Researcher: How does a nanobody grip a site made of loops, where charged side chains that favor water sit among rings and other nonpolar groups? The target is a blue (type 1) copper domain-containing protein from Betaproteobacteria.

Target sequence: MQTKSIARGLRAGLLATALAGGAAVAAEHEVRIVQYAYAPAELTIKAGDTVTWINGEKRVSHSVLFSATGEESERFFPGERWSRTFDQPGRFEYRCGPHPEMKGLVVVEP

Starting nanobody: QVQLAETGGGLVQPGGARTLSCAASESVLSLYIVGWYRQAPGKPRELVAEIFIDGTTKYGDSLKGRFTISRDNAANTVNLQMNNLAPEDTALYYCNAELERGGEFYMYWGQGTQVTVSS

Computed backbone of the complex, before any changes:
Amino acid sequence: MQTKSIARGLRAGLLATALAGGAAVAAEHEVRIVQYAYAPAELTIKAGDTVTWINGEKRVSHSVLFSATGEESERFFPGERWSRTFDQPGRFEYRCGPHPEMKGLVVVEP
Amino acid sequence: QVQLAETGGGLVQPGGARTLSCAASESVLSLYIVGWYRQAPGKPRELVAEIFIDGTTKYGDSLKGRFTISRDNAANTVNLQMNNLAPEDTALYYCNAELERGGEFYMYWGQGTQVTVSS
């Protein structure tokens, strides 16, 4: 009896397939900081995506402080960056720790 | 232009204490933020402590409870009291200030003072 290799399948190629469609890869997003402002101030992403904040100032350091949790990034200086992956849908309001007038929002969709 | 000058660095035994002072060319009570940062060789610069113009303070996560920042109006300095020092505290310590003037912010740095904790 021939070992019927469905596995041989063929199927191998199959589209197993749907998997090959791993086009659902998490995306990367960028927020620049210039002139004491986050740009864009509001960013909409999908759950699983990563956001990177890049300090575009010439002289001043900044941080990202999430209002609901109090979690704050380390301070990052001109040319430095900080990233966070957002796994849960929701609205994530934040500001700069030392500069509370600098406000932003990450909206995470399912 | 704000000039900042750090003093108080040097060699310290493990478990020891040291106070760093940052003298400023403008009143320390009028600066928006005055703080201390440190950098060890091969590591990124990190916040140690800062004090805001309204008197509130903030500390780096790794330094909780061992370090205290304060302003000395009579000496016109911002001081960093460091206790229970360990080899991992060895670094060049910089004073830093932000000044608000005319609706704009300016940041200034001192030259740094070395603290070395023997291992």
């Amino acid at each position: 009896m021939q070992t019927k290799s469905i596995a041989r399948g063929l199927r191998a190629g199959l589209l197993a397939t749907a998997l090959a469609g791993g086009a659902a890869v998490a995306a990367e997003h960028e927020v620049r900081i210039v002139q004491y402002a986050y740009a864009p101030a509001e960013l909409t992403i999908k759950a699983g995506d990563t956001v990177t904040w890049i300090n575009g100032e010439k002289r001043v350091s900044h941080s990202v402080l999430f209002s609901a949790t109090g979690e704050e990034s380390e301070r990052f200086f001109p040319g430095e960056r900080w990233s966070r992956t957002f796994d849960q849908p929701g609205r994530f309001e934040y500001r700069c720790g030392p500069h509370p007038e600098m406000k932003g929002l990450v909206v995470v969709e399912p | 232009q704000v000039q900042l000058a750090e003093t108080g660095g040097g060699l310290v035994q493990p478990g020891g204490a040291r106070t760093l002072s940052c003298a400023a060319s403008e009143s320390v009570l009028s600066l928006y933020i005055v703080g201390w940062y440190r950098q060890a060789p091969g590591k990124p610069r990190e916040l140690v402590a800062e004090i805001f113009i309204d008197g509130t303070t903030k500390y780096g996560d790794s330094l909780k409870g061992r370090f205290t920042i304060s302003r000395d109006n009579a000496a016109n300095t911002v001081n960093l009291q460091m206790n229970n020092l360990a080899p991992e505290d060895t670094a060049l310590y910089y004073c830093n200030a932000e000044l608000e003037r005319g609706g704009e912010f300016y940041m200034y740095w001192g030259q740094g003072t070395q603290v070395t904790v023997s291992s």

Modeller: Structures and outcomes here are a model's predictions, presumably reasonable guesses, and none is measured. Numbering runs sequentially along each chain, with no antibody scheme. The starting nanobody, our current lead, has no reliable pose on the target.

Researcher: Does the CDR3 replacement F105I make the binder less sticky?

Modeller: Yes, it is predicted to be less sticky. An aromatic ring gives way to a branched aliphatic chain, but neither version docks convincingly, so contacts offer no explanation.

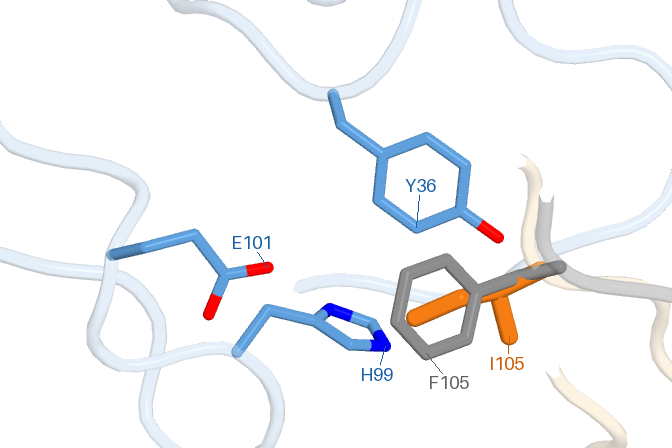
Binder F105I with target Y36, H99 and E101, showing the old side chain in gray, the new in orange and target residues in blue. Throughout, dashed lines are the polar contacts of just the one model drawn; the discussion ignores those that don't recur across predictions.

Researcher: What happens with I33Y+K58Y, in CDR1 and CDR2?

Modeller: Predicted binding decreases. The pair adds aromatic surface and removes a positive charge, and the pose remains uncertain.

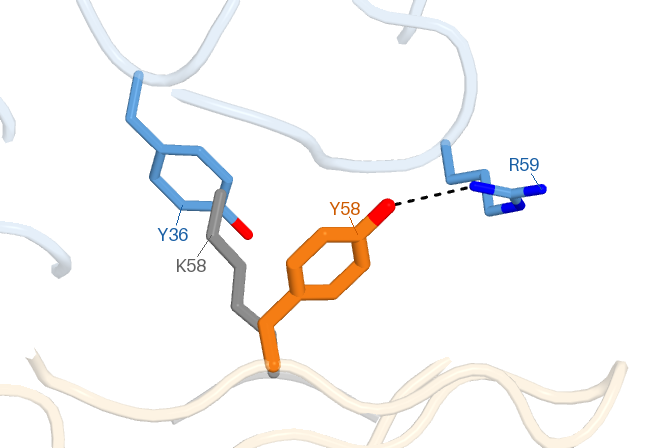
K58Y with target Y36 and R59, the old binder laid onto the new pose.

Researcher: Any benefit from E98M in CDR3?

Modeller: None, it is a predicted liability. Trading the acid for a flexible nonpolar chain yields no trustworthy interface.

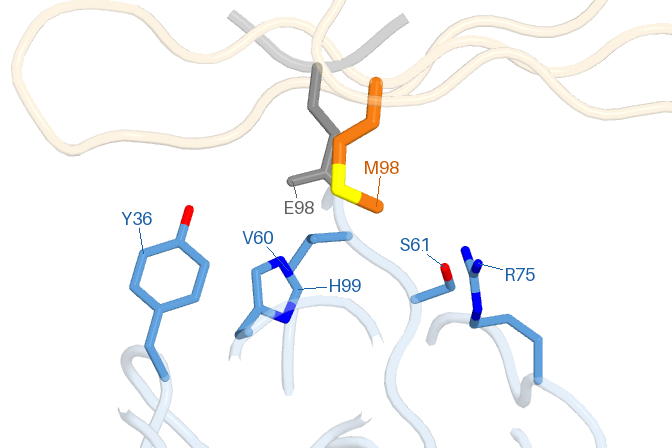
E98M with target V60, R75 and H99.

Researcher: Is I33R+F105Q less sticky?

Modeller: Yes, in the prediction. Two hydrophobic side chains turn polar, though without a settled pose I cannot blame either.

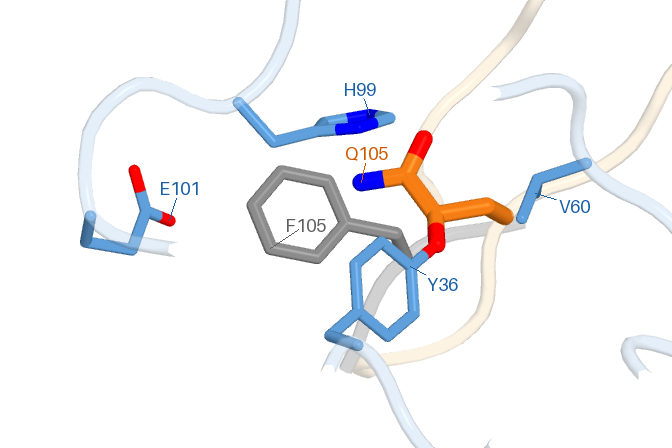
F105Q with target Y36, H99 and E101.

Researcher: What does E98T+M107S do?

Modeller: Modelled binding decreases. Both CDR3 positions take short hydroxyl side chains, and the binder's placement stays unresolved.

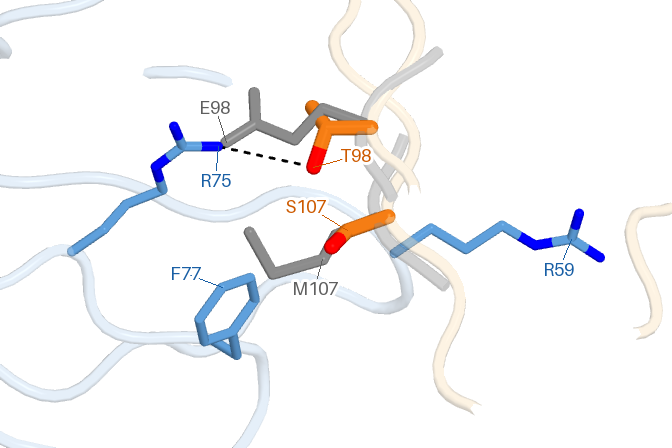
E98T+M107S with target R59, R75 and F77, the old binder laid onto the new pose.

Researcher: Is there anything to gain from E50D+E98F?

Modeller: No, a loss is predicted. The CDR2 acid shortens and the CDR3 acid becomes aromatic, with no dependable contacts to interpret.

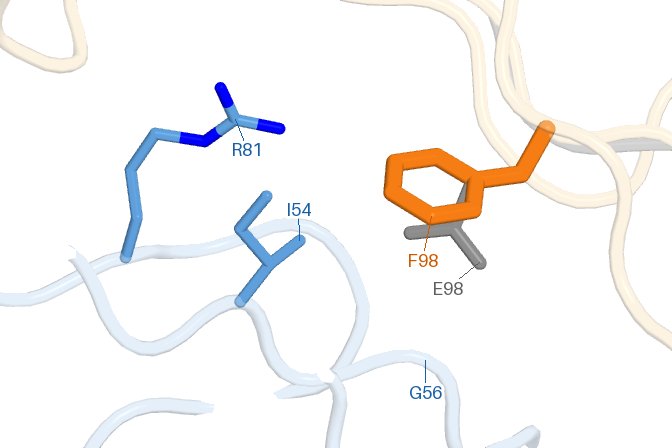
E98F with target I54, G56 and R81, the old binder laid onto the new pose.

Researcher: Does K58I+E98P reduce stickiness?

Modeller: Yes, it is expected to. Two charges go and proline constrains the CDR3 backbone, but docking is still uncertain.

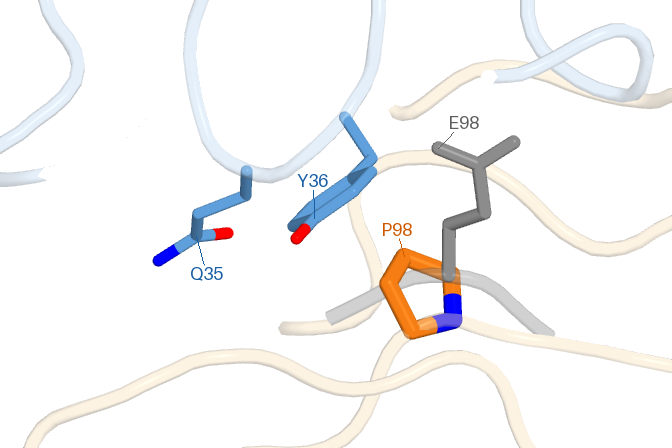
E98P with target Q35 and Y36, the old binder laid onto the new pose.

Researcher: Suppose we introduce E98M+F105L?

Modeller: Computed binding decreases. CDR3 becomes more aliphatic without finding a clear place on the target.

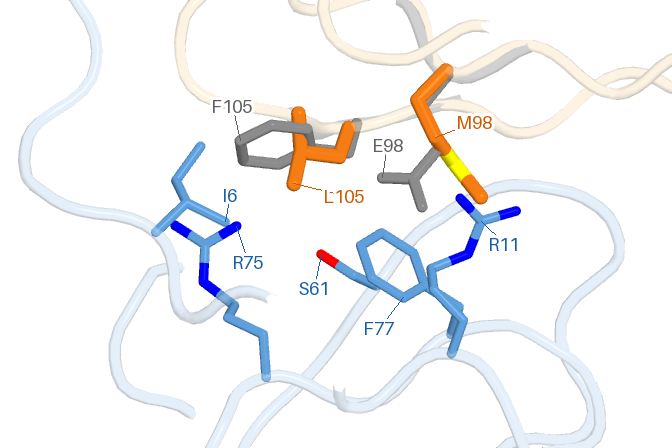
E98M+F105L with target S61, R75 and F77, the old binder laid onto the new pose.

Researcher: Would E98L+M107V help?

Modeller: No, it is predicted to hurt. These branched hydrophobic residues also leave the pose undefined, so the starting sequence remains the current lead.

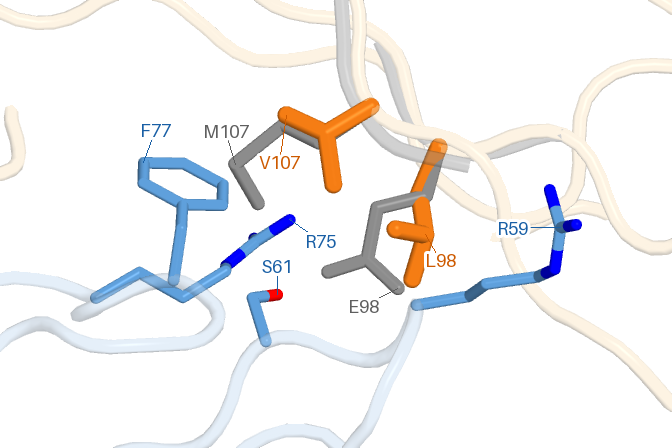
E98L+M107V with target R59, R75 and F77, the old binder laid onto the new pose.

Researcher: With Y32W in CDR1, is the binder less sticky?

Modeller: No, it is predicted to be stickier, and becomes the current lead. A credible pose appears, with binder W32 hydrogen bonding to the backbone of target P98. Proline has no backbone NH, so the indole presumably donates to its carbonyl, which may help anchor the loop.

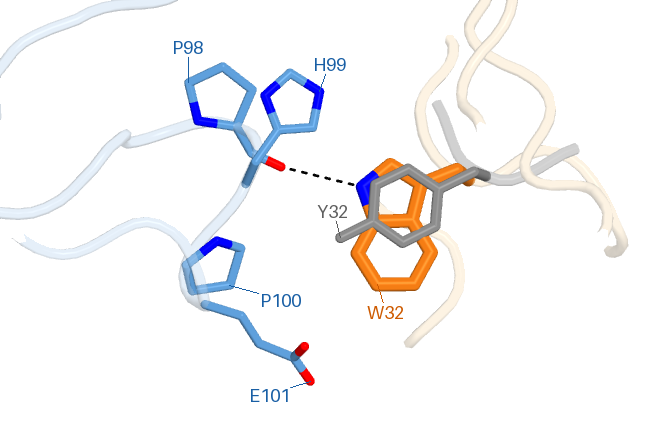
Y32W with target P98, H99, P100 and E101.

Researcher: What happens on adding I33L+E50D?

Modeller: Predicted binding increases, and both carry forward. Binder L33 rests against target P98 as isoleucine did, and binder D50 keeps the salt bridge to target R75. Elsewhere, binder E104 gains packing against target Y36, and binder M107 forms a backbone-to-backbone hydrogen bond with target R59. A reshaped side chain and a shorter acid may let CDR3 sit better, but their contributions cannot be separated.

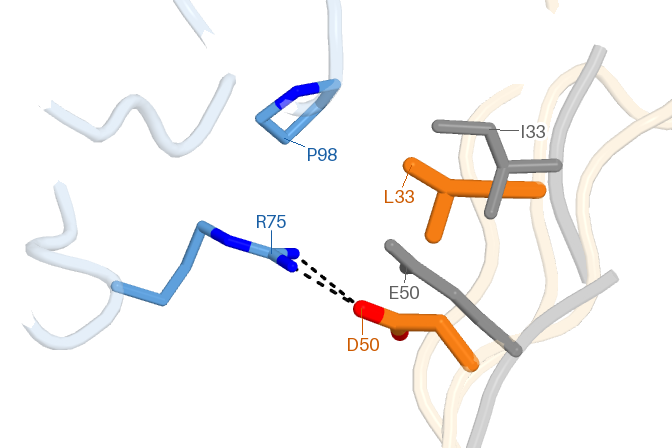
I33L+E50D with target R75 and P98.

Researcher: Any benefit from F105R?

Modeller: None, it is a large predicted liability. Binder F105 lies against target Y36 and H99, and its backbone hydrogen bonds to that tyrosine. With arginine, the whole pose becomes unreliable. I infer that these target rings suit a flat, nonpolar partner better than a flexible, charged one.

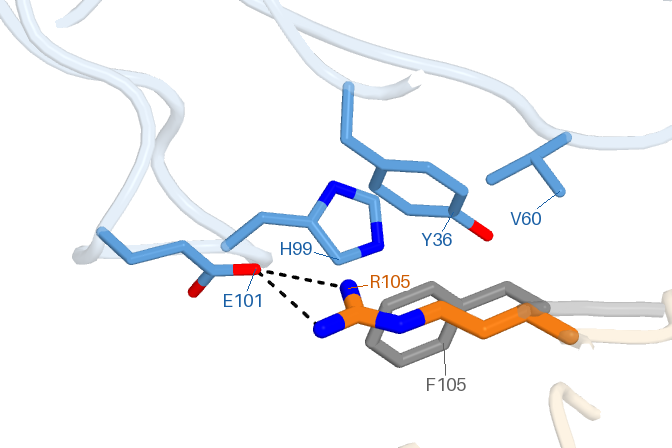
F105R with target Y36, V60, H99 and E101.

Researcher: Does M107A make it less sticky?

Modeller: No, predicted stickiness is about equal, and the current lead keeps methionine. Binder M107 touches target R59, V60, F77 and P78, whereas alanine keeps only packing against R59. The pose shifts, and binder E104 loses target Y36 while binder R45 loses its salt bridge to target E80. However, binder E98 now packs against target H99, and binder W109 hydrogen bonds to the target's R59 backbone. Those gains may offset the losses.

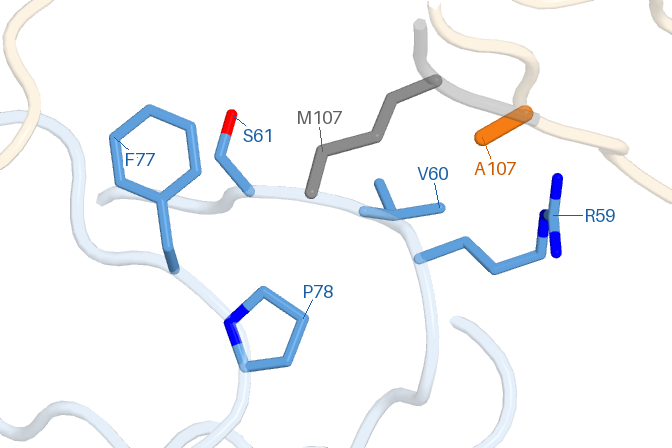
M107A with target R59, V60, F77 and P78.

Researcher: What does F52L+K58I do in CDR2?

Modeller: Modelled binding increases, making this the current lead. Binder L52 meets target P98, as phenylalanine did. Binder position 58 gives up packing and a salt bridge with target E72, and settles against target G97. Glycine has no side chain, so it plausibly lets a nonpolar group approach closely.

Binder L47 also gains contact with target R75, and binder E98 with target V60, while binder R45 loses target E80 and binder M107 loses target R59. Closer packing may outweigh the lost salt bridges, although this trial cannot credit either replacement alone.

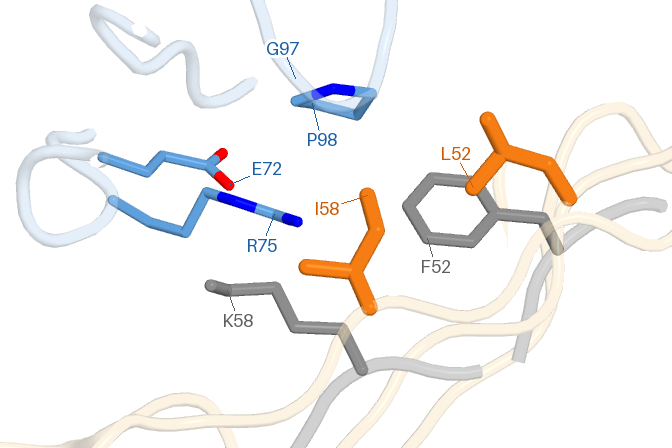
F52L+K58I with target E72, R75, G97 and P98.

Researcher: Is there a benefit from W32Y+D50E?

Modeller: No, a large loss is predicted. Binder Y32 packs against target H99 and hydrogen bonds to target E101, but tryptophan's bond to the target's P98 backbone is gone. Binder E50 still pairs with target R75. Binder I58 moves from target G97 to P98, and binder E104 loses its hydrogen bond and packing with target Y36. Either reversion, or both, could be disturbing the fit.

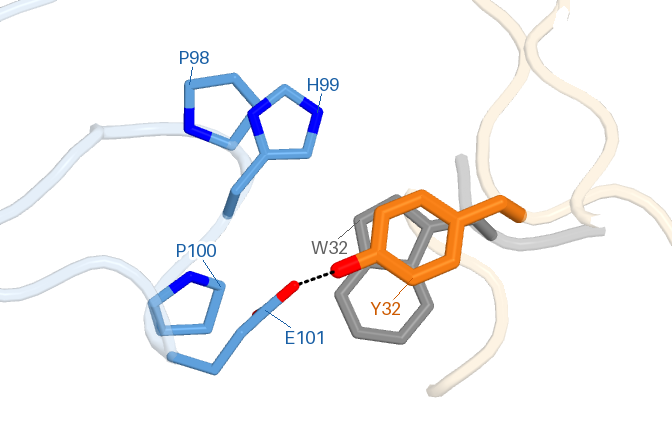
W32Y with target P98, H99, P100 and E101.

Researcher: Does L52F leave the binder less sticky?

Modeller: Yes, far less in the prediction. Both side chains touch target P98, but with phenylalanine, binder I58, E98 and E104 lose their packing against target G97, V60 and Y36, respectively. Binder M107 gains contact with target S61. The ring is probably too bulky for this arrangement, and this lone replacement shows that leucine matters in the current lead.

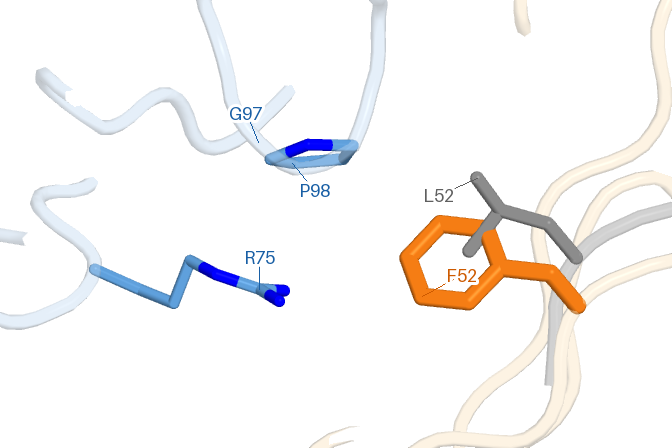
L52F with target R75, G97 and P98.

Researcher: Which design comes out best overall?

Modeller: The one carrying Y32W+I33L+E50D+F52L+K58I. Its predicted binding is far better than the start's, and its modelled interface is well defined.

Final sequence: QVQLAETGGGLVQPGGARTLSCAASESVLSLWLVGWYRQAPGKPRELVADILIDGTTIYGDSLKGRFTISRDNAANTVNLQMNNLAPEDTALYYCNAELERGGEFYMYWGQGTQVTVSS

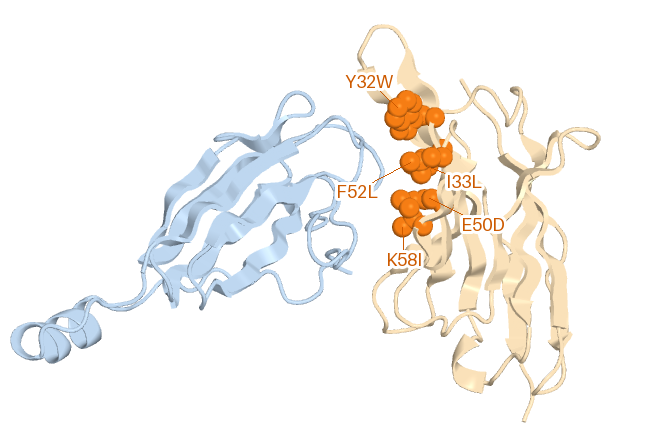
The final complex, with the target pale blue, the binder pale orange and side chains that differ from the start as orange spheres.

Researcher: What does this target want from a binder?

Modeller: Around target G97 and P98, the predictions favor tryptophan at binder position 32 for a backbone hydrogen bond, with aliphatic side chains at 52 and 58. Opposite target R75 they favor an acid at binder 50, with aspartate supported only alongside other replacements, as is leucine at 33.

In CDR3, they favor keeping binder F105 against target Y36 and H99. Binder E104 hydrogen bonds to target Y36 and forms a salt bridge with target R59, which binder Y106 also touches. Binder E98 hydrogen bonds to target H99. Binder M107 and framework residues Y37 and W109 cover target F77, though position 107 tolerates alanine.

They argue against arginine at binder 105, phenylalanine at 52 in this setting, and restoring tyrosine 32 together with glutamate 50. A replacement that keeps its own contact can still cost contacts across the rest of the interface.